# Sequence changes in a nanobody designed against a Nocardioides SRPBCC protein

The target was an SRPBCC domain-containing protein from Nocardioides.

Target sequence, possibly a single domain of the protein: MIELAHRAKKLPPPPHVVFESLAEPRRTGGRPWLFLEPDEVDPRVLVAEPPERVVWSSLWPSRPDDEIHFAVLPHENETRLVFTHLSPLPLPDDPTLRHLRRRINVLLWADLRESYDA

Starting nanobody (VHH), numbered sequentially along the chain: QVQLQESGGGLVQAGGSLRLSCAASGTTGSIKVMGWYRQAPGKEREFVATIDRDLYPYYADSVKGRFTISRDNAKNTVYLQMNSLKPEDTAVYYCAVRLKSRIPDELGPLYWGQGTQVTVSS

The predicted pose of the binder on its target:
Amino acid sequence: MIELAHRAKKLPPPPHVVFESLAEPRRTGGRPWLFLEPDEVDPRVLVAEPPERVVWSSLWPSRPDDEIHFAVLPHENETRLVFTHLSPLPLPDDPTLRHLRRRINVLLWADLRESYDA
Amino acid sequence: QVQLQESGGGLVQAGGSLRLSCAASGTTGSIKVMGWYRQAPGKEREFVATIDRDLYPYYADSVKGRFTISRDNAKNTVYLQMNSLKPEDTAVYYCAVRLKSRIPDELGPLYWGQGTQVTVSS
């Protein structure tokens, strides 16, 4: 598989909180955060290795074999979340690549991040 | 090369207890996470419990309150105290160990034990 995107950023909660959000993104006890576009689908959790590793299936029906790999790393009392978007397909054109990257970045660094606000 | 030595499996009656141990050797690197997975015949391997270096435990819902994971960082050894055992706990239990990665922002390698059989009779 080839890498389409890779980003690492800090999130305020400790690793176990971030892991749980990624392993059960639709859980009823948490603030909703997985706000998908009409052309997107819920990911399946292909791998969950607490507290450090989650792998999602693709959000996009047009790219059904893509995977989003998460490494949930401790950083002091917080988390450094790393995602890598992998695909068996060749690099798409620039507009498509920018769109795929934007969607994951918005979901994680805006929607998920804001779900942890008091 | 990391080697994992598991012990403590066996046959026990329902309601009984077993204590599993797994010692990791042959590493020059830091062990981040240690834990246990299990596989019953005809089923996929499933998560049971893990514990990080700060001794924070994680449990599958099916074992919460009955199993206790612990870790001795000086001995690189993880333990699973299994109480109130049920026939559905019957499985091969695998030790799993993840080392700290030498590459920033990556997970380290994951190593598996050979497994130890736990059989709970009614």

All structures and binding effects were computed rather than measured, and would need experimental confirmation.

## Round 1. Arg98 to Asn and Glu106 to His

Changing Arg98 to Asn and Glu106 to His in the binder's CDR3 loop was predicted to be strongly unfavorable to binding. In the starting design, which served as the parent sequence, Arg98 formed salt bridges with target Glu49 and Glu52 and lay against the latter, while Glu106 only grazed target Leu73. The variant could not be placed reliably on the target. Loss of the positive charge facing the glutamates was a plausible cause, although the changes were not separated. Neither was kept.

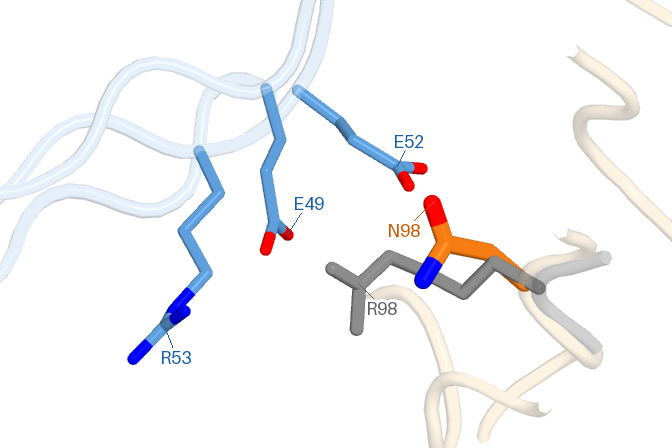
Binder Arg98 to Asn, overlaid on the parent pose near target Glu49, Glu52 and Arg53, with the old side chain gray, the new one orange and target residues blue. These views use one predicted model apiece and draw its polar contacts as dashes; some don't hold up in repeat predictions, and the text doesn't count them.

## Round 2. Tyr56 to Arg and Leu107 to Met

This round considered Tyr56 to Arg in CDR2 with Leu107 to Met in CDR3. Relative to the parent sequence, predicted affinity was sharply lowered. Binder Tyr56 had rested against His16 in a target helix, and binder Leu107 against Glu52, Arg53 and Ala71 in the target's strands. Both replacements were more flexible and may have fitted less snugly, but no dependable complex emerged to show which mattered. The parent was retained.

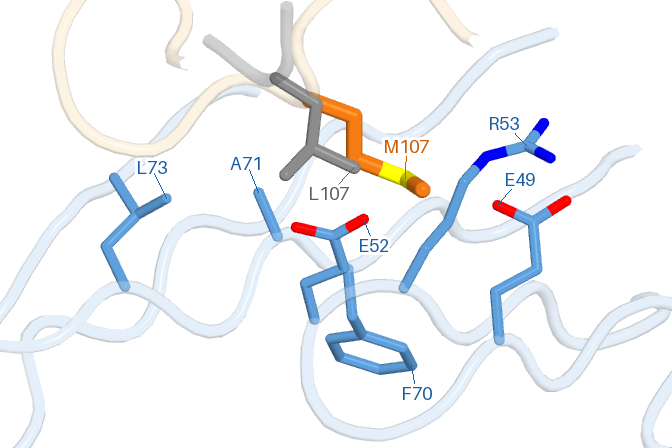
Binder Leu107 to Met, overlaid near target Glu52, Arg53, Ala71 and Leu73.

## Round 3. Tyr58 to Ser

According to the model, Tyr58 to Ser likely diminished binding greatly. This CDR2 tyrosine had covered target His16, Pro50 and Pro51, whose rings make good partners for an aromatic face. Serine retained a hydroxyl but was probably too small to span that surface. The variant had no well-defined binding position and was discarded.

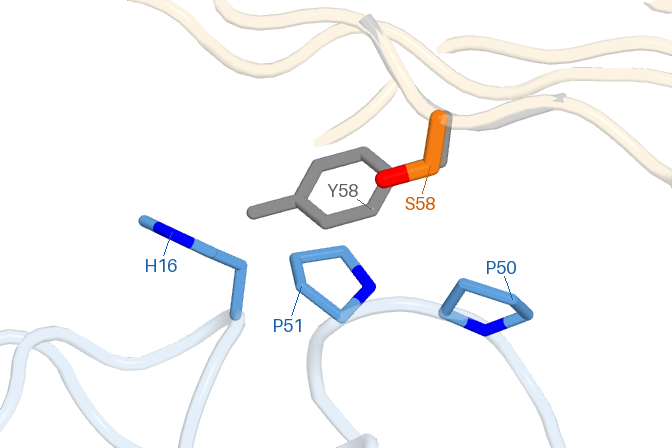
Binder Tyr58 to Ser, overlaid near target His16, Pro50 and Pro51.

## Round 4. Tyr56 to Arg

With Tyr56 to Arg alone, predicted engagement with the target faded markedly. The binder's tyrosine ring had leaned on target His16, whereas the arginine variant gave no trustworthy arrangement. In this sequence background, the change was therefore enough to cause a loss like that of round 2, leaving the effect of Met107 unknown. The parent sequence stood.

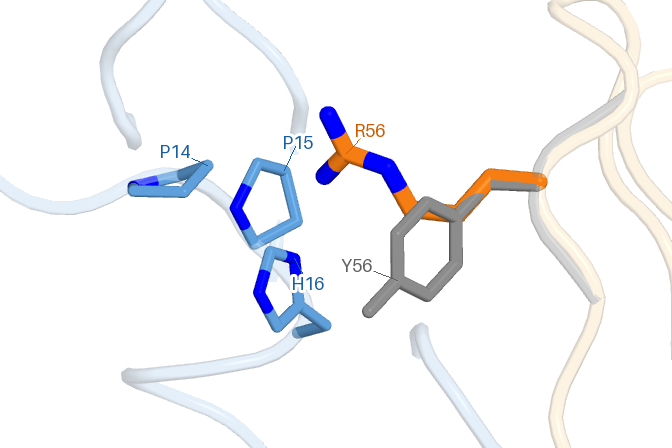
Binder Tyr56 to Arg, overlaid near target Pro14, Pro15 and His16.

## Round 5. Thr50 to Val and Arg98 to Asp

Under Thr50 to Val and Arg98 to Asp, modelled binding was far worse. Binder Thr50, in CDR2, had hydrogen-bonded to the backbone of target Pro50, which a valine side chain cannot do despite its similar shape. Asp98 put a negative charge where arginine had paired with target Glu49 and Glu52. Either change could have explained why the complex became uncertain, and both were dropped.

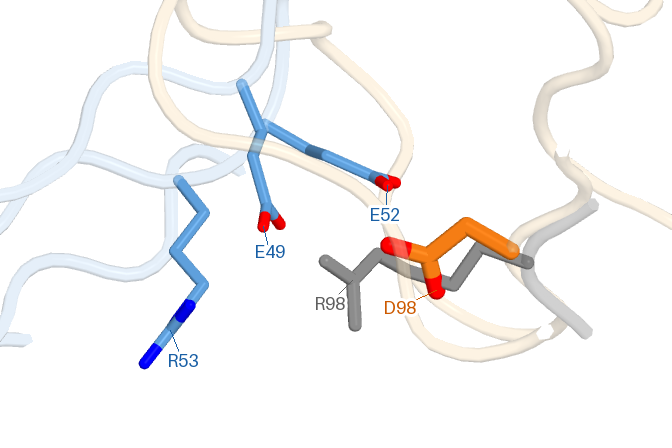
Binder Arg98 to Asp, overlaid near target Glu49, Glu52 and Arg53.

## Round 6. Arg98 to Glu

The binder with Arg98 to Glu was a much weaker predicted hit than the parent sequence. This isolated the position that had formed salt bridges with target Glu49 and Glu52, and reversing its charge left no credible bound structure. Attraction to the acidic patch had presumably turned into repulsion. Arg98 was kept.

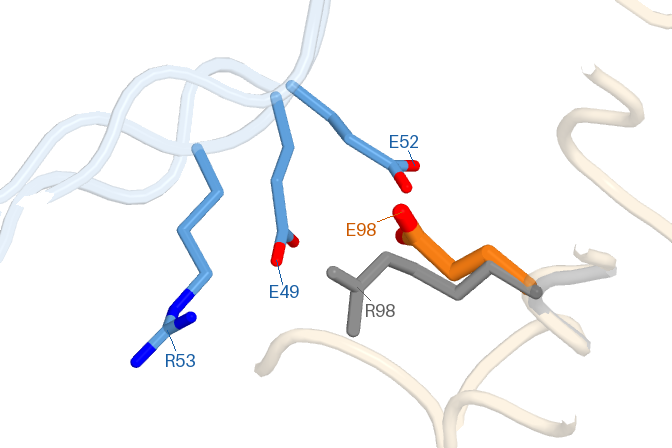
Binder Arg98 to Glu, overlaid near target Glu49, Glu52 and Arg53.

## Round 7. Asp105 to Tyr and Leu107 to Asn

Asp105 to Tyr and Leu107 to Asn, when placed in the parent's CDR3, seemed highly unfavorable to predicted binding. Binder Asp105 had formed a salt bridge with target Arg80 and nestled against both it and Val82. Tyrosine removed that charge and added bulk, while asparagine made the side chain facing target Glu52, Arg53 and Ala71 polar. Either may have loosened the loop's hold on the strands. The binding mode was unresolved, and the pair was rejected.

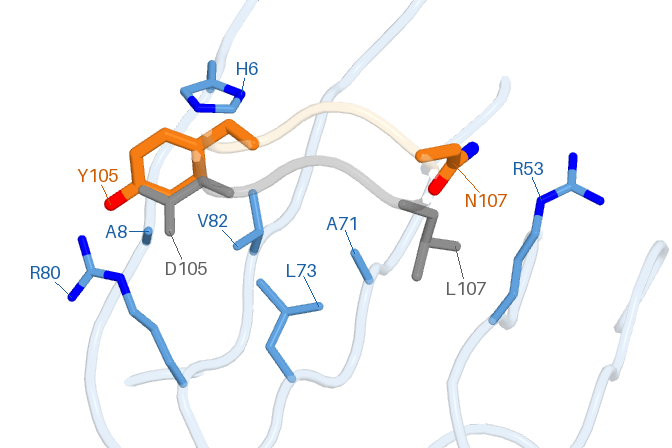
Binder Asp105 to Tyr and Leu107 to Asn, overlaid near target Arg53, Ala71, Arg80 and Val82.

## Round 8. Val33 to Ile and Arg98 to Leu

Val33 to Ile was considered together with Arg98 to Leu. Computed affinity fell far below that of the parent sequence, with no reliable placement. Binder Val33, in CDR1, had sat against target Pro51 and Glu52, where a larger isoleucine might have been crowded. Leucine's inability to pair with target Glu49 and Glu52 seemed the likelier problem, but neither change was tested alone. Neither was adopted.

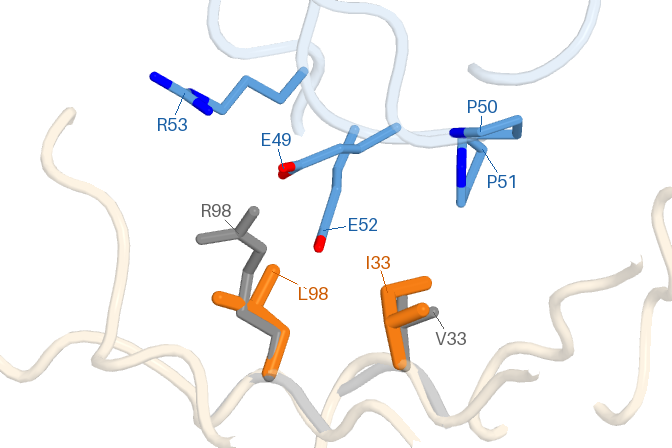
Binder Val33 to Ile and Arg98 to Leu, overlaid near target Glu49, Pro51 and Glu52.

## Round 9. Tyr56 to His and Pro104 to Arg

The model indicated that Tyr56 to His with Pro104 to Arg likely weakened binding severely. Histidine offered a smaller, more polar ring where the binder had met target His16. Binder Pro104 had made no lasting contact, but its rigidity may have shaped CDR3 next to Asp105. Without a clear bound structure, these effects could not be distinguished, and the parent was unchanged.

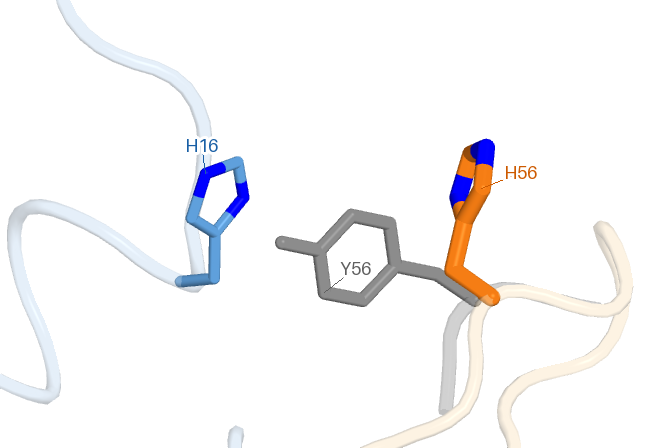
Binder Tyr56 to His, overlaid near target His16.

## Round 10. Tyr58 to Arg and Leu107 to Tyr

For the variant carrying Tyr58 to Arg and Leu107 to Tyr, engagement with the target was expected to fade substantially. The first change removed the aromatic ring lying on target His16, Pro50 and Pro51. The second introduced a ring that may have been too large for leucine's place against target Glu52, Arg53 and Ala71. No convincing complex was obtained, and both were set aside.

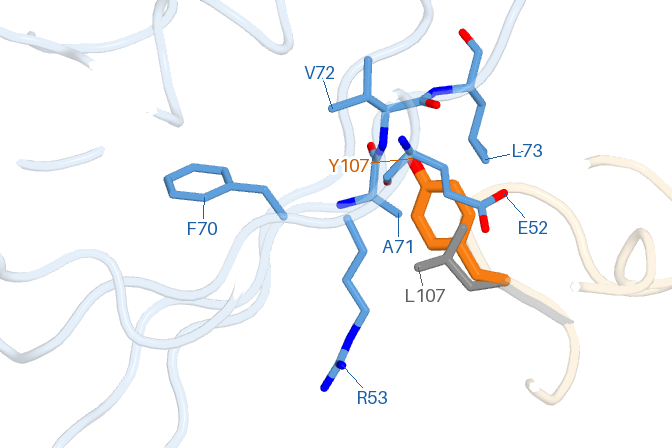
Binder Leu107 to Tyr, overlaid near target Glu52, Arg53, Ala71 and Leu73.

## Round 11. Asp105 to Arg

Under Asp105 to Arg, predicted binding was much worse. The binder's short, acidic side chain had fitted against target Arg80 and Val82 and complemented the arginine's charge. A long, positive replacement probably repelled Arg80 and may also have crowded the site. The variant's position on the target was uncertain, and Asp105 stayed.

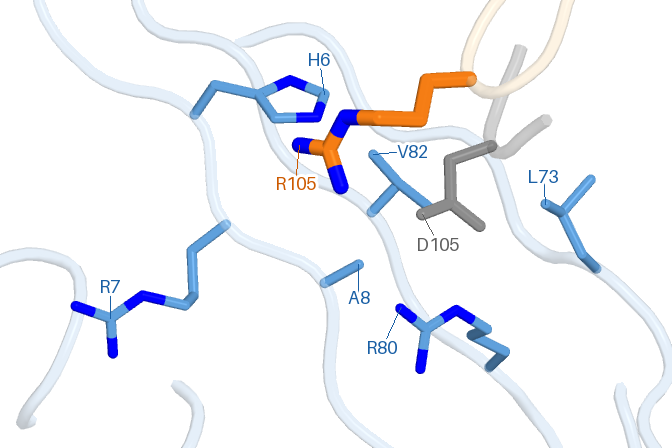
Binder Asp105 to Arg, overlaid near target Ala8, Leu73, Arg80 and Val82.

## Round 12. Tyr58 to Arg

The binder with Tyr58 to Arg alone was computed to be a far weaker hit than the parent sequence. It lacked a dependable binding mode, so this half of round 10 was sufficient for a large loss. A flexible, charged side chain apparently could not replace the broad ring over target His16, Pro50 and Pro51. The change was not carried forward.

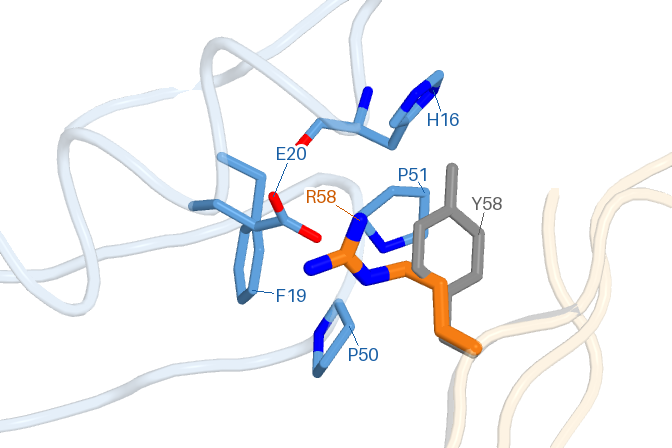
Binder Tyr58 to Arg, overlaid near target His16, Phe19, Pro50 and Pro51.

## Round 13. Asp54 to Gly and Arg102 to Lys

Placed in the parent sequence, Asp54 to Gly in CDR2 and Arg102 to Lys in CDR3 appeared very unfavorable to modelled binding. Neither original residue had touched the target consistently, so the contacts did not explain why the variant could not be positioned. An indirect effect on loop shape was possible, given glycine's flexibility. Both changes were discarded.

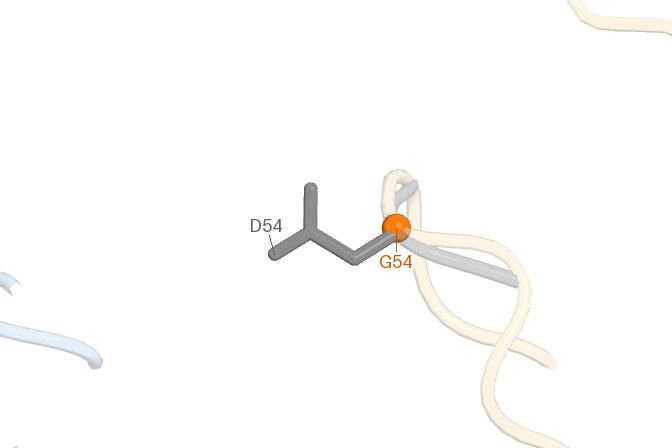
Binder Asp54 to Gly, overlaid on the parent pose, with no target residue close enough to draw.

## Round 14. Tyr58 to Asp

The next change considered was Tyr58 to Asp. Relative to the parent sequence, expected affinity was greatly lowered, and the bound arrangement was ill-defined. Aspartate was short and charged, a poor match for the rings of target His16, Pro50 and Pro51. Together with the serine and arginine variants, this suggested that the site depended on aromatic packing. Binder Tyr58 was retained.

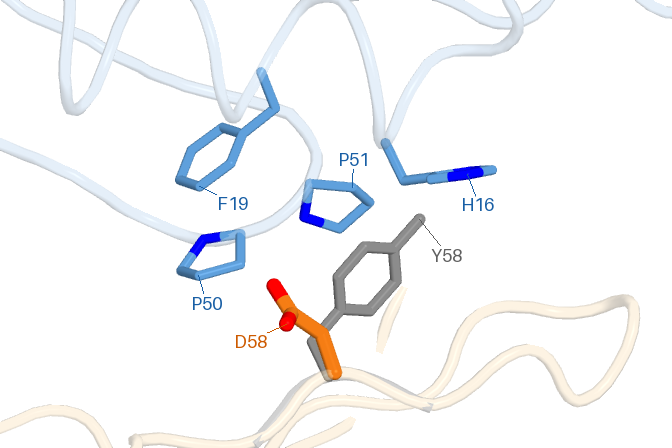
Binder Tyr58 to Asp, overlaid near target His16, Phe19, Pro50 and Pro51.

## Round 15. Lys32 to Asn

According to the model, Lys32 to Asn in CDR1 likely enhanced binding. Binder Lys32 had formed a salt bridge with target Glu52, whereas Asn32 made no persistent contact, so the contacts alone did not explain the gain. Because binder Arg98 already paired with Glu52, the lysine may have added too little to repay the cost of immobilizing it and displacing its water. The Asn32 variant became the parent sequence.

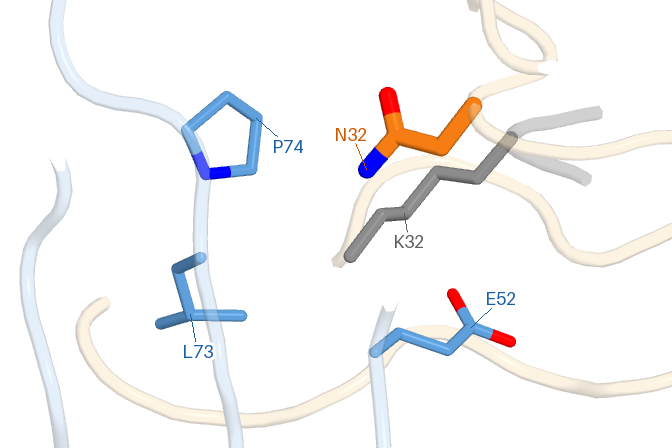
Binder Lys32 to Asn, near target Glu52, Leu73 and Pro74.

## Round 16. Arg98 to Lys

With Arg98 to Lys in the new parent, predicted engagement with the target faded steeply. Lysine preserved the positive charge facing target Glu49 and Glu52, yet gave no reliable complex. The site therefore seemed to need more than charge, perhaps arginine's longer reach and its flat guanidinium group, which can donate hydrogen bonds in several directions. Arg98 remained.

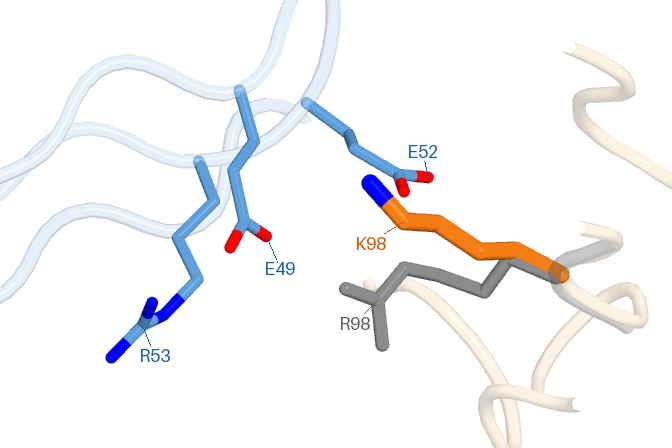
Binder Arg98 to Lys, overlaid near target Glu49, Glu52 and Arg53.

## Round 17. Tyr56 to Arg

Under Tyr56 to Arg, now alongside binder Asn32, computed binding was far worse than for the parent sequence. As in round 4, the ring resting on target His16 was removed and no clear binding position was found. Asn32 evidently did not make this change tolerable, and the parent was kept.

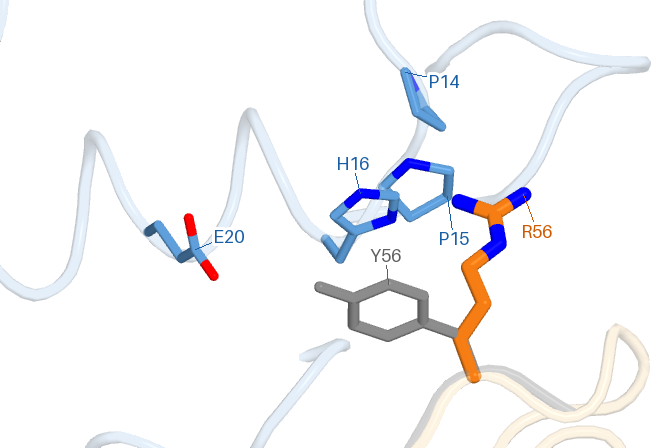
Binder Tyr56 to Arg, overlaid near target Pro14, Pro15, His16 and Glu20.

## Round 18. Tyr56 to Arg and Glu106 to Thr

The binder with Tyr56 to Arg and Glu106 to Thr was a stronger predicted hit than the parent sequence. Binder Arg56 lay against target His16, as tyrosine had, and also hydrogen-bonded to it. Binder Thr106, like the glutamate before it, only brushed target Leu73. Elsewhere, binder Leu110 settled against target Glu49, and binder Arg98 lost its close packing with target Glu52 while keeping its salt bridges.

Only Thr106 distinguished this variant from that of round 17, so it made the difference when Arg56 was present. Its slight contact did not explain why, although removing a charge may have let CDR3 sit differently. Thr106 was never tested with Tyr56, so any benefit from Arg56 itself remained uncertain. Both changes were carried forward.

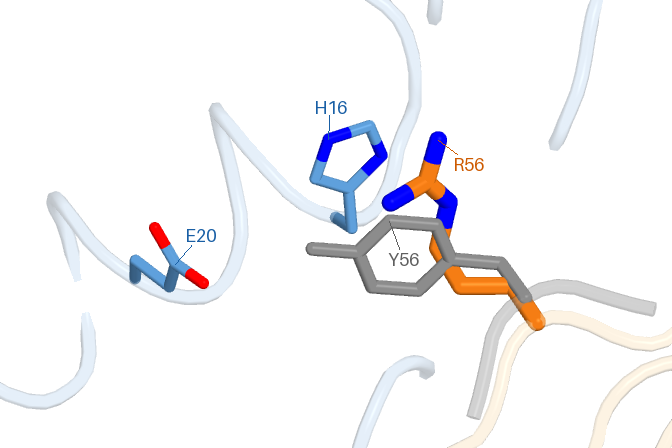
Binder Tyr56 to Arg, near target His16 and Glu20.

## Resulting design and target preferences

The best design overall came from round 18 and combined Lys32 to Asn, Tyr56 to Arg and Glu106 to Thr. It was predicted to bind far better than the starting nanobody, with a confidently modelled interface.

Final sequence: QVQLQESGGGLVQAGGSLRLSCAASGTTGSINVMGWYRQAPGKEREFVATIDRDLRPYYADSVKGRFTISRDNAKNTVYLQMNSLKPEDTAVYYCAVRLKSRIPDTLGPLYWGQGTQVTVSS

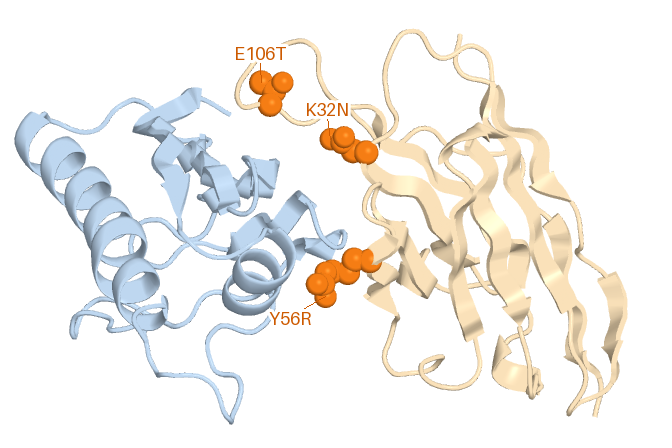
The whole final complex, with the target pale blue, the binder pale orange and side chains that differ from the start as orange spheres.

The predictions favored a binder built around three side chains: Arg98 facing target Glu49 and Glu52, an aromatic Tyr58 over target His16, Pro50 and Pro51, and an acidic Asp105 beside target Arg80 and Val82. They argued against reversing either charge, substituting even lysine for Arg98, or putting a small polar or charged residue at binder position 58.

Around this core, binder Val33, framework Phe47 and the hydrogen-bonding Thr50 held the target's Pro50 to Glu52 segment, while binder Leu107 and Leu110 supplied nonpolar packing against the strands. None of these was changed alone, so their individual importance was less certain. Paired changes involving binder Asp54, Arg102 or Pro104 also fared poorly, which called for caution even at loop positions without steady contacts.

Finally, the predictions preferred neutral asparagine to lysine at binder position 32, despite the lost salt bridge. Against target His16, they supported either tyrosine at binder position 56 or arginine accompanied by Thr106, and disfavored Arg56 while Glu106 remained.